A tryptophan, set in a loop with a histidine and a phenylalanine right behind it, is the most distinctive residue of this site on gamma-glutamylcyclotransferase from Flammeovirgaceae. The binder is a nanobody, numbered sequentially along its chain rather than by an antibody scheme. Every structure and binding outcome here is computed, and none is measured.

The target sequence is: MNSYLFVYGTLMKDFPNAMAEFLHNHSNFVGKGTVNGILYSVTNWHFPYPIAVLNSQDQKIFGEIFHIYPGKIKKVFDVLDQYEGVGEQFSQPNEYTRTEVSISISEQEKVLKCWIYSSSKTSHNLSVIKSGNFRQFLKDNPC

The starting nanobody is: EVQLVESGGGVVQPGGSLRLSCVASRISSSYYAMAWYRQTPGNQRDWLATIKRGRGKIYADSVKGRFTVSRDNAKNTVYLQMNSLRPEDTALYYCRDDFTNYWGQGTLVTVSS

Predicted starting complex, target first:
């Protein structure tokens, strides 16, 4: 099972939530990367969060790559799948799915296959994050 | 800003149950992510459970199967149902807005015969 995870939202480095801490304590930060897709913001609450939709070749999503420690892969994904609501035990269709994609590693001409939590659909209450960059979006839209 | 108020703590015998509540004021959202933590004297706060939008629920290994987190979005309230309580569950219990660094004041749970 692949041990690389690409994150583009609240699980990125230095975010102060429990799941970000959990991920970071079970992995090494590899670096920054991009994937083709459109990043949306769910903006109907006091702290926005992003959803990636991988149906575009014209736009990029900026994120971070984590390498999960050997022997921790199943535990980490079992926890994160539960957190993201991935699986048949959750209402269908799931908000997120976990799929493997090729991530372009920043400042290198290399790709790395990583897991990503993304969505196959959008809803009417989503706004496009034009930059594809959630950190930049938070700076531009302080709460 | 979010303000968080925990309640439902008290004294209970081993094997007993308690239900903690955390009411968030000044905000209403079904997309709100909330976490429960606990702290014993001289120790860091230990993460227990997180609920995201009423369905993404995760638990620390130490409480899995005994504690259940849930939420009532109409009341802007998150609950922690604690069953099969043990003396080591004695602690000050906090809720936290999982995406900001806001904490409640805590509610004390004592598990003692």
């Amino acid at each position: 099972m692949n041990s690389y995870l690409f994150v583009y939202g609240t699980l990125m480095k230095d975010f102060p939530n429990a799941m970000a801490e959990f991920l970071h304590n079970h992995s090494n930060f590899v670096g920054k990367g991009t994937v083709n897709g459109i990043l949306y913001s769910v903006t109907n609450w006091h702290f926005p969060y992003p959803i990636a939709v991988l149906n575009s070749q014209d736009q990029k999503i900026f994120g971070e790559i984590f390498h999960i420690y050997p022997g921790k892969i199943k535990k980490v994904f079992d926890v994160l799948d539960q957190y993201e609501g991935v699986g048949e035990q959750f209402s269908q269709p799931n908000e997120y799915t976990r799929t493997e994609v090729s991530i372009s590693i920043s400042e290198q001409e290399k790709v790395l296959k990583c897991w990503i939590y993304s969505s196959s659909k959008t809803s009417h209450n989503l706004s496009v994050i034009k930059s594809g960059n959630f950190r930049q979006f938070l700076k531009d839209n302080p709460c | 800003e979010v303000q968080l108020v925990e309640s439902g703590g008290g004294v209970v015998q081993p094997g007993g149950s308690l239900r903690l509540s955390c009411v968030a004021s000044r905000i209403s959202s079904s997309y709100y992510a909330m976490a429960w933590y606990r702290q014993t004297p001289g120790n860091q706060r230990d993460w227990l459970a997180t609920i995201k939008r009423g369905r993404g629920k995760i638990y620390a290994d130490s409480v899995k199967g005994r504690f259940t987190v849930s939420r009532d979005n109409a009341k802007n309230t998150v609950y922690l149902q604690m069953n099969s309580l043990r003396p080591e569950d004695t602690a000050l219990y906090y809720c936290r807005d999982d995406f900001t660094n806001y904490w409640g004041q805590g509610t004390l749970v004592t598990v003692s015969s």

The start has no reliably predicted position on the target. All mutations are in the nanobody, and each trial is made on, and compared with, the best design so far.

Trial 1 makes Lys52Tyr in CDR2, and predicted binding is weaker. A flexible positive side chain becomes a neutral aromatic one. Neither version docks convincingly, so no contact explains the drop.

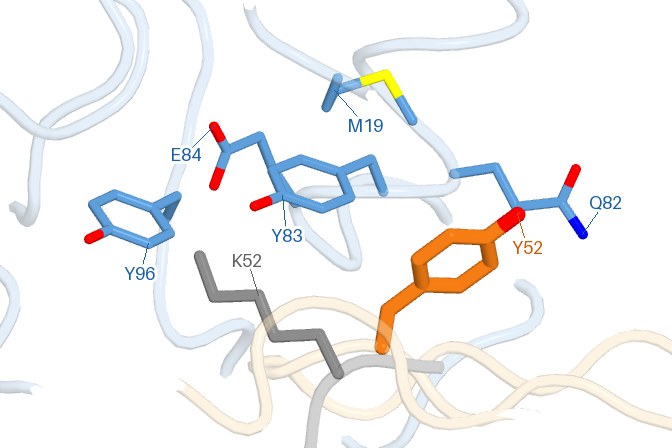
Lys52Tyr with target Met19, Gln82, Tyr83 and Glu84, showing the old side chain in gray, the new one in orange and target residues in blue. Only one of the repeated predictions is pictured each time, with dashes for its possible hydrogen bonds; some don't hold up in repeat predictions, and the text doesn't count them.

Trial 2, Tyr32Leu in CDR1, reduces predicted binding. Leucine keeps hydrophobic bulk but gives up the ring and hydroxyl, and the placement stays uncertain.

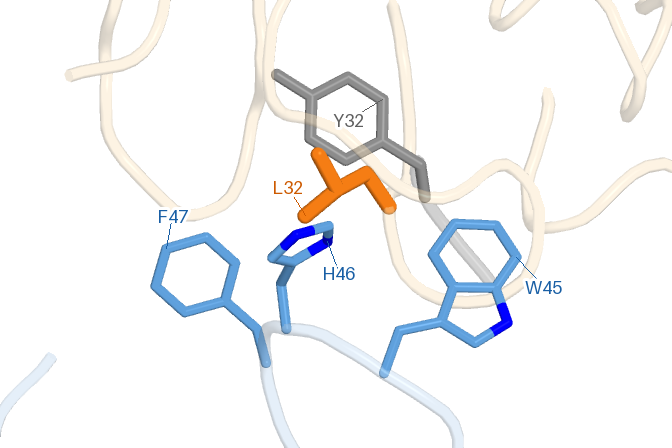
Tyr32Leu with target Trp45, His46 and Phe47.

Trial 3 combines Tyr32Glu with Phe99Gln in CDR3, and the predicted effect is negative. Two aromatic rings give way to polar side chains, possibly costing packing surface, but there is no dependable complex to check this against.

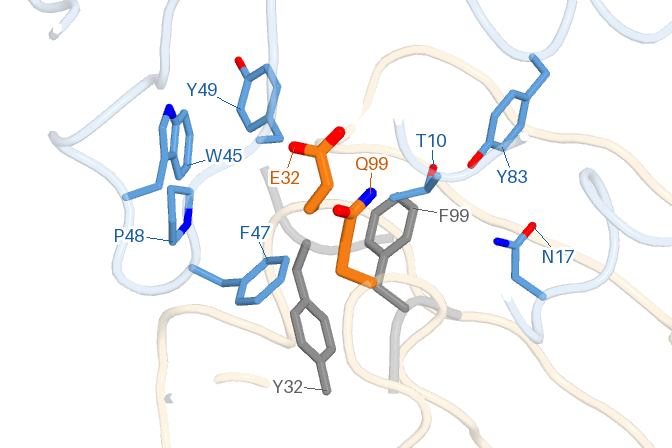
Tyr32Glu and Phe99Gln with target Thr10, Asn17, Trp45, Phe47 and Tyr49.

With Arg53Gln in CDR2 and Arg96Tyr in CDR3, trial 4 is expected to be a weaker binder. Two positive charges go at once, and the unsettled docking cannot say which matters.

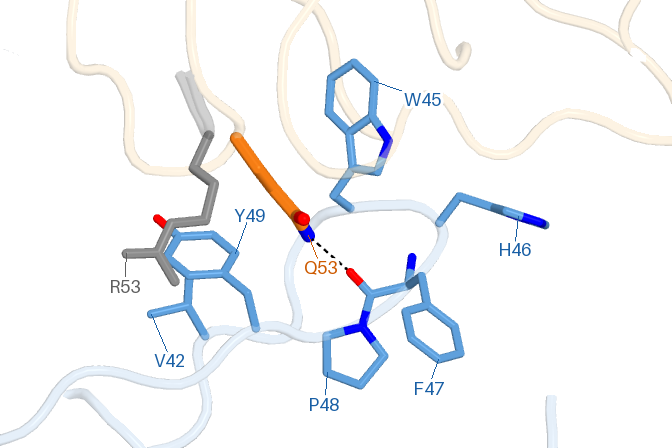
Arg53Gln, with the old binder laid onto the new pose, and target Trp45, His46, Phe47 and Tyr49.

Trial 5 makes Asp98Asn in CDR3, and predicted binding is reduced. The amide keeps the shape and drops the charge, which hints that the carboxylate is useful, though no trustworthy contacts back that up.

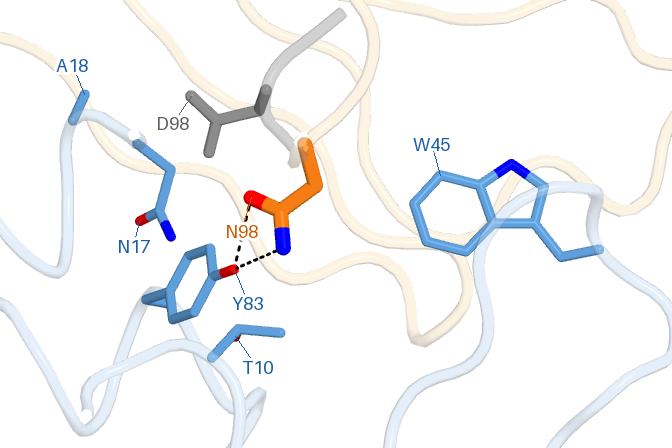
Asp98Asn with target Thr10, Asn17 and Ala18.

In trial 6, Ile27Gln in CDR1 leaves predicted binding essentially unchanged. The glutamine finds no consistent partner on the target, and the mutation is not kept.

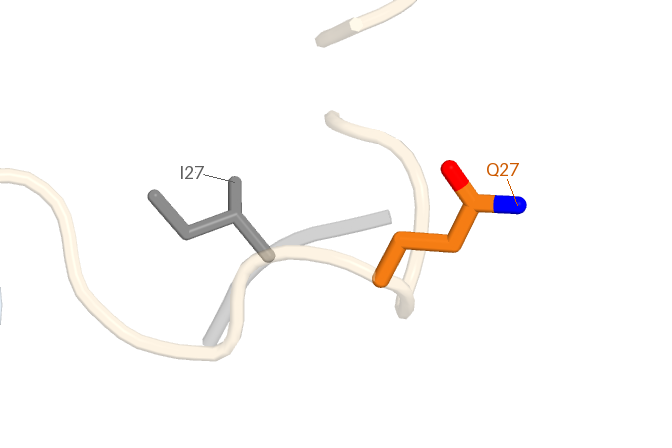
Ile27Gln, with the old binder laid onto the new pose and no target residue near enough to draw.

Trial 7 pairs Tyr31Asn with Tyr32Trp in CDR1, and predicted binding is weaker. One side chain shrinks while its neighbor grows. The complex remains ill defined, and the two effects cannot be separated.

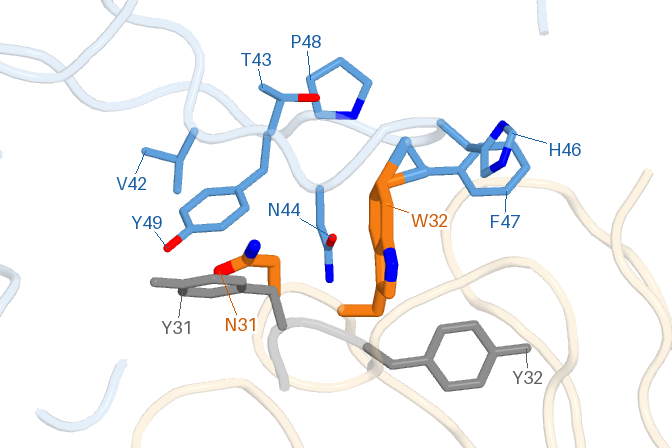
Tyr31Asn and Tyr32Trp with target Asn44, His46, Phe47 and Tyr49.

For trial 8, Thr50Ala and Gly56Pro in CDR2, the predicted effect is negative. Alanine removes a hydroxyl and a methyl, while proline restricts a flexible stretch of backbone. Either could matter, and no firm pose emerges to decide.

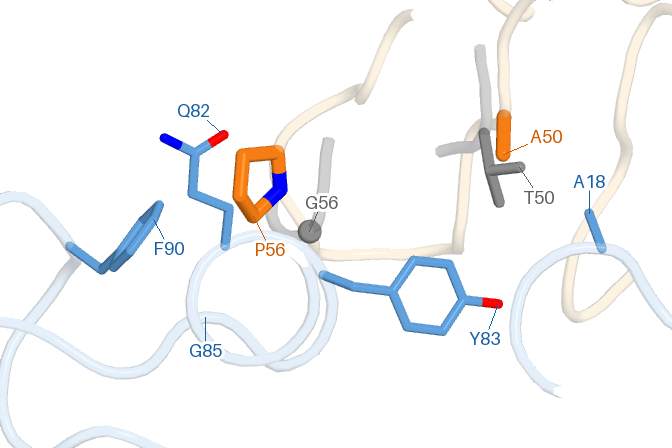
Thr50Ala and Gly56Pro with target Ala18, Gln82, Tyr83 and Phe90.

Trial 9, Tyr32Ser, is expected to be a weaker binder, again without a credible docking. Serine keeps a hydroxyl and leucine kept some bulk, yet both fall short, suggesting that neither feature alone replaces tyrosine.

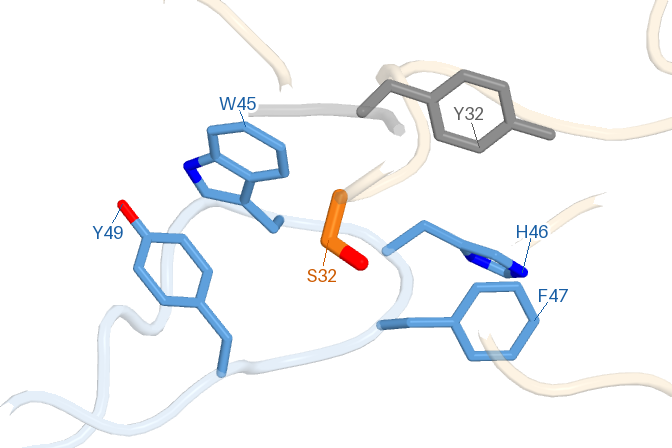
Tyr32Ser with target Trp45, His46, Phe47 and Tyr49.

Trial 10 makes Arg96Tyr alone, and predicted binding is reduced. Contacts offer no explanation, but this mutation is unfavorable by itself, so trial 4 says little about Arg53Gln.

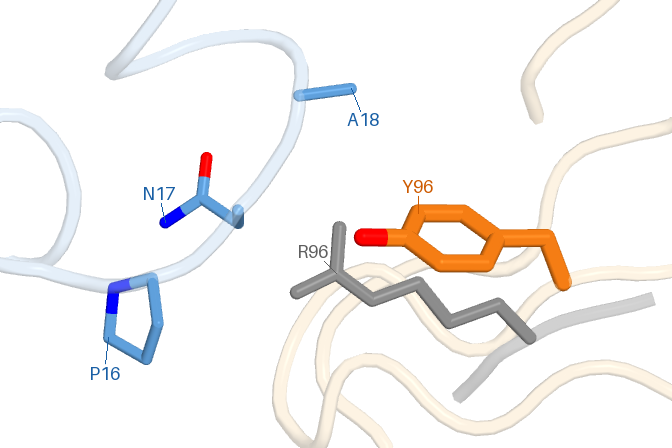
Arg96Tyr with target Pro16, Asn17 and Ala18.

Trial 11 makes Ile58Val in CDR2, and predicted binding is much stronger. The nanobody now takes a defined position, with Val58 nestled against target Met19, Val79, Gln82 and Tyr83, a largely hydrophobic patch formed by helices. Valine is isoleucine minus one carbon, so the likely reading is a snug space that accepts the shorter branched side chain more easily. This becomes the best design so far.

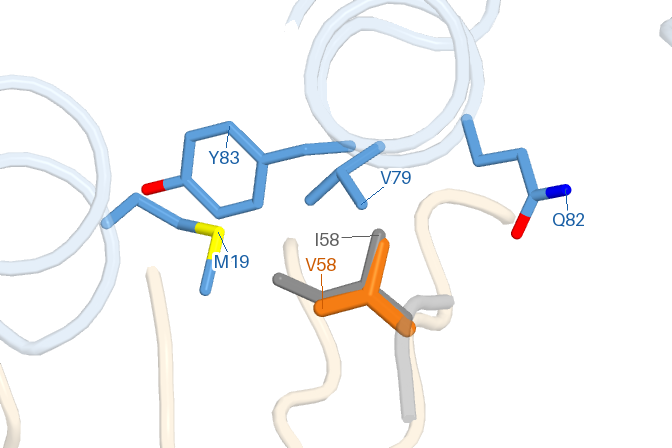
Ile58Val with target Met19, Val79, Gln82 and Tyr83.

Trial 12 adds Gly56Asn and Phe99Leu, and predicted binding is improved. Gly56 only grazed target Gln82 and Tyr83, whereas Asn56 lies against Tyr83 and hydrogen bonds to its backbone. Leu99 keeps the phenylalanine's packing with target Thr10 and Phe47 but loses Asn17. The new hydrogen bond is a plausible source of the gain, although neither mutation is tested alone. Both are carried forward.

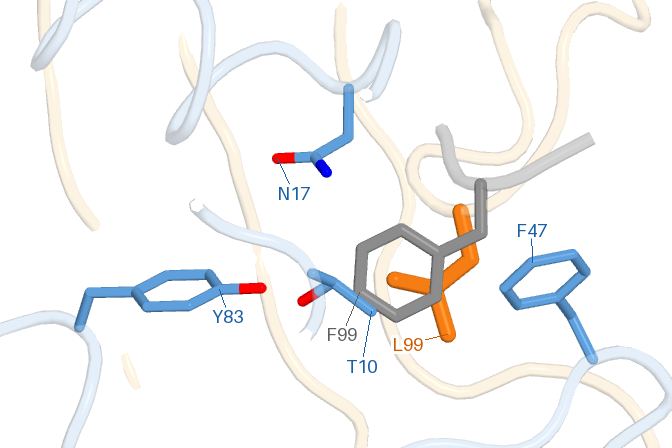
Phe99Leu with target Thr10, Asn17, Phe47 and Tyr83.

With Val58Phe and, in CDR3, Thr100Tyr, trial 13 is expected to be a far weaker binder. Val58 sat in the helical patch and Thr100 rested on target His46, but now the whole placement becomes unreliable. Crowding at 58 would fit trial 11, though the tyrosine may contribute.

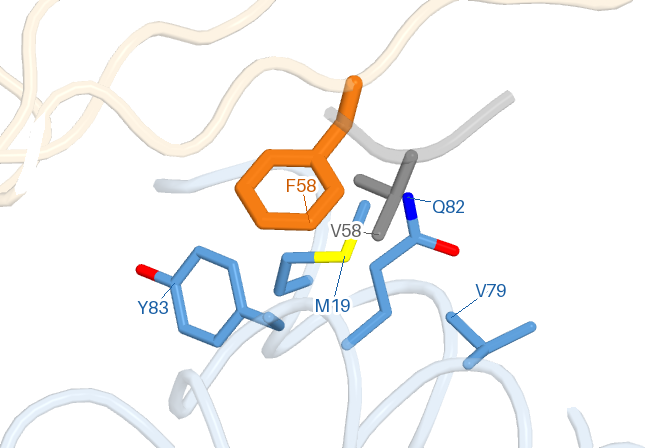
Val58Phe with target Met19, Val79, Gln82 and Tyr83.

Trial 14 makes Asn56Leu and Asp98Gly, and predicted binding is weaker. Leucine's side chain cannot hydrogen bond, and it trades target Tyr83 for packing on Phe90. Asp98 lay against target Asn17 and Ala18 and hydrogen bonded to the Ala18 backbone, while glycine merely brushes that stretch. Elsewhere, binder Thr50 gains contact with target Met19, but binder Asp61 loses its salt bridge to target Lys75. The added packing apparently cannot pay for three lost polar links.

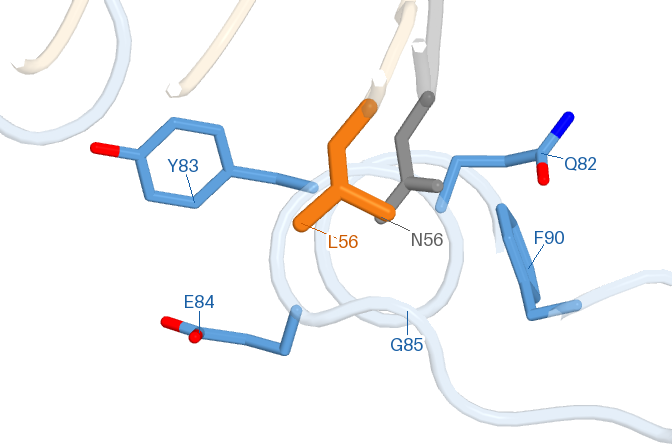
Asn56Leu with target Gln82, Tyr83, Glu84 and Phe90.

Trial 15 combines Ser30Glu in CDR1 with Val58Trp, and predicted binding is sharply reduced. The defined pose is lost, and with it the packing at 58. Ser30 only skimmed target Asn44, Trp45 and His46, so the tryptophan is the likelier cause. Both large rings tried at 58 accompany a collapse, though each comes with a second mutation.

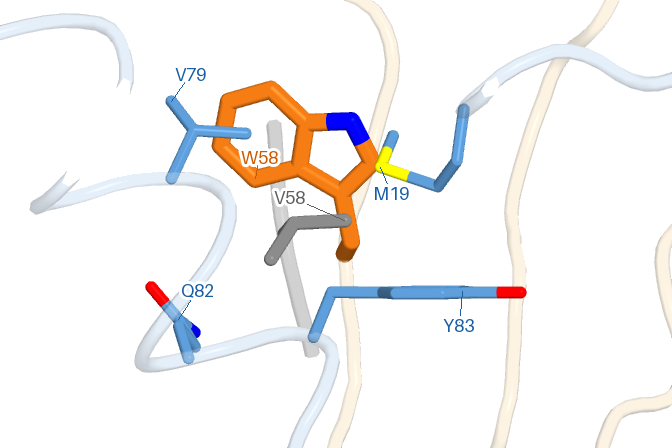
Val58Trp with target Met19, Val79, Gln82 and Tyr83.

In trial 16, Thr100Arg has a positive predicted effect. Threonine packed against target His46, while arginine makes only glancing contact with Phe47. Binder Leu99 picks up target Asn17, and binder Tyr37 loses target Ala18. A small resettling of CDR3 may help, but these contacts do not clearly account for the gain. Arg100 is kept.

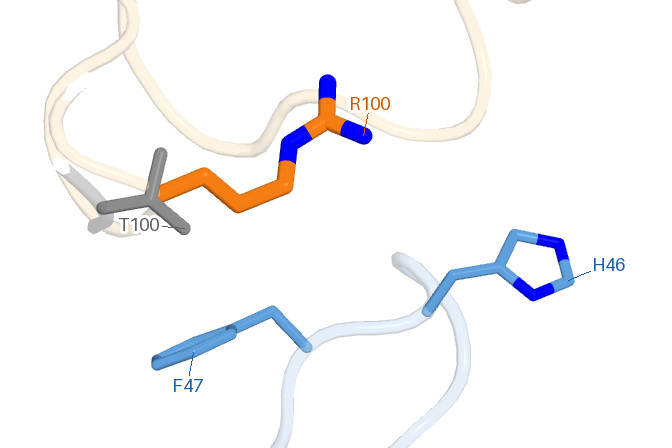
Thr100Arg with target His46 and Phe47.

Trial 17 makes Ser30Ile and Ala33Val in CDR1, and predicted binding is stronger. Before and after, position 30 lightly touches target Trp45 and His46, and position 33 does the same with Tyr83. Target Glu21 actually loses a hydrogen bond from binder Tyr37 and a salt bridge from binder Arg96. The branched side chains might stiffen the loop, but the contacts leave the result unexplained. Both join the best design so far.

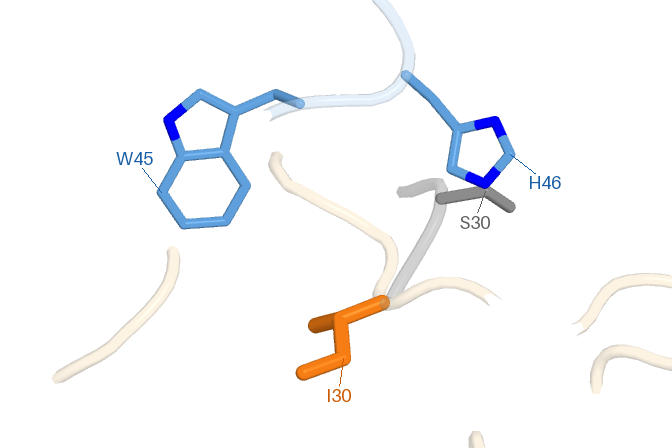
Ser30Ile with target Trp45 and His46.

Trial 18 makes Tyr32His, and predicted binding is about the same. Tyrosine packs against target Trp45 and Tyr49, whereas histidine just reaches His46. That particular packing therefore seems dispensable here, at least when a ring remains at 32. Tyr32 stays.

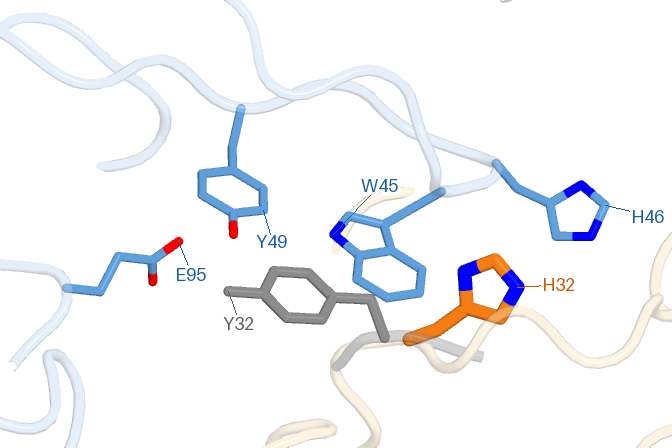
Tyr32His with target Trp45, His46, Tyr49 and Glu95.

The best design overall comes from trial 17 and carries Ser30Ile, Ala33Val, Gly56Asn, Ile58Val, Phe99Leu and Thr100Arg. Its predicted binding is far stronger than the start's, and its interface is modelled with confidence.

The final sequence is: EVQLVESGGGVVQPGGSLRLSCVASRISSIYYVMAWYRQTPGNQRDWLATIKRGRNKVYADSVKGRFTVSRDNAKNTVYLQMNSLRPEDTALYYCRDDLRNYWGQGTLVTVSS

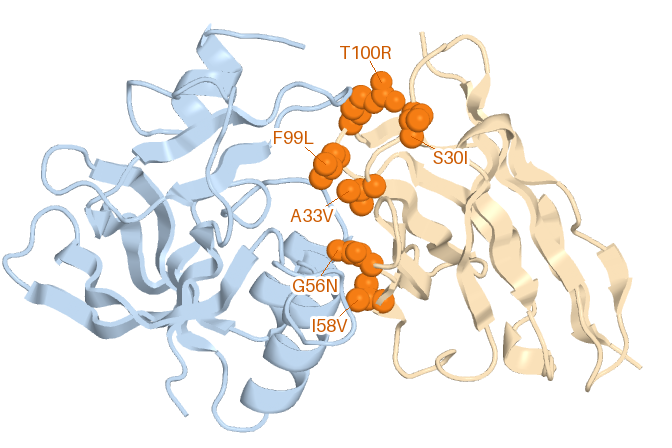
The final complex, with the target in pale blue, the binder in pale orange and the side chains that differ from the start as orange spheres.

Against this target, the predictions favor above all a small, branched hydrophobic side chain at binder position 58, where valine fits among target Met19, Val79, Gln82 and Tyr83. Framework Trp47 of the binder extends that packing over target Ala18 and Met19.

Around this core, they favor polar groups that reach the target's backbone. In the final model, binder Lys52 and Asn56 hydrogen bond to the backbone of Tyr83, Arg96 to that of Pro16, and Asp98 to that of Ala18. Binder Lys52 and Asp61 also form salt bridges with target Glu84 and Lys75, respectively. These contacts offer a plausible reason why replacing 52, 96 or 98 lowers predicted binding.

The target's aromatic loop is met by nonpolar surface: binder Leu99 on Phe47, Arg100 on His46 and Phe47, Ile27 on His46, and Tyr32 and Arg53 on Trp45. Position 32 does best with tyrosine or histidine, and the branched pair Ile30 and Val33 is favored for unclear reasons. The predictions argue against leucine or serine at 32, against giving up the polar side chains at 52, 56, 96 and 98, and most strongly against designs with a bulky ring at 58.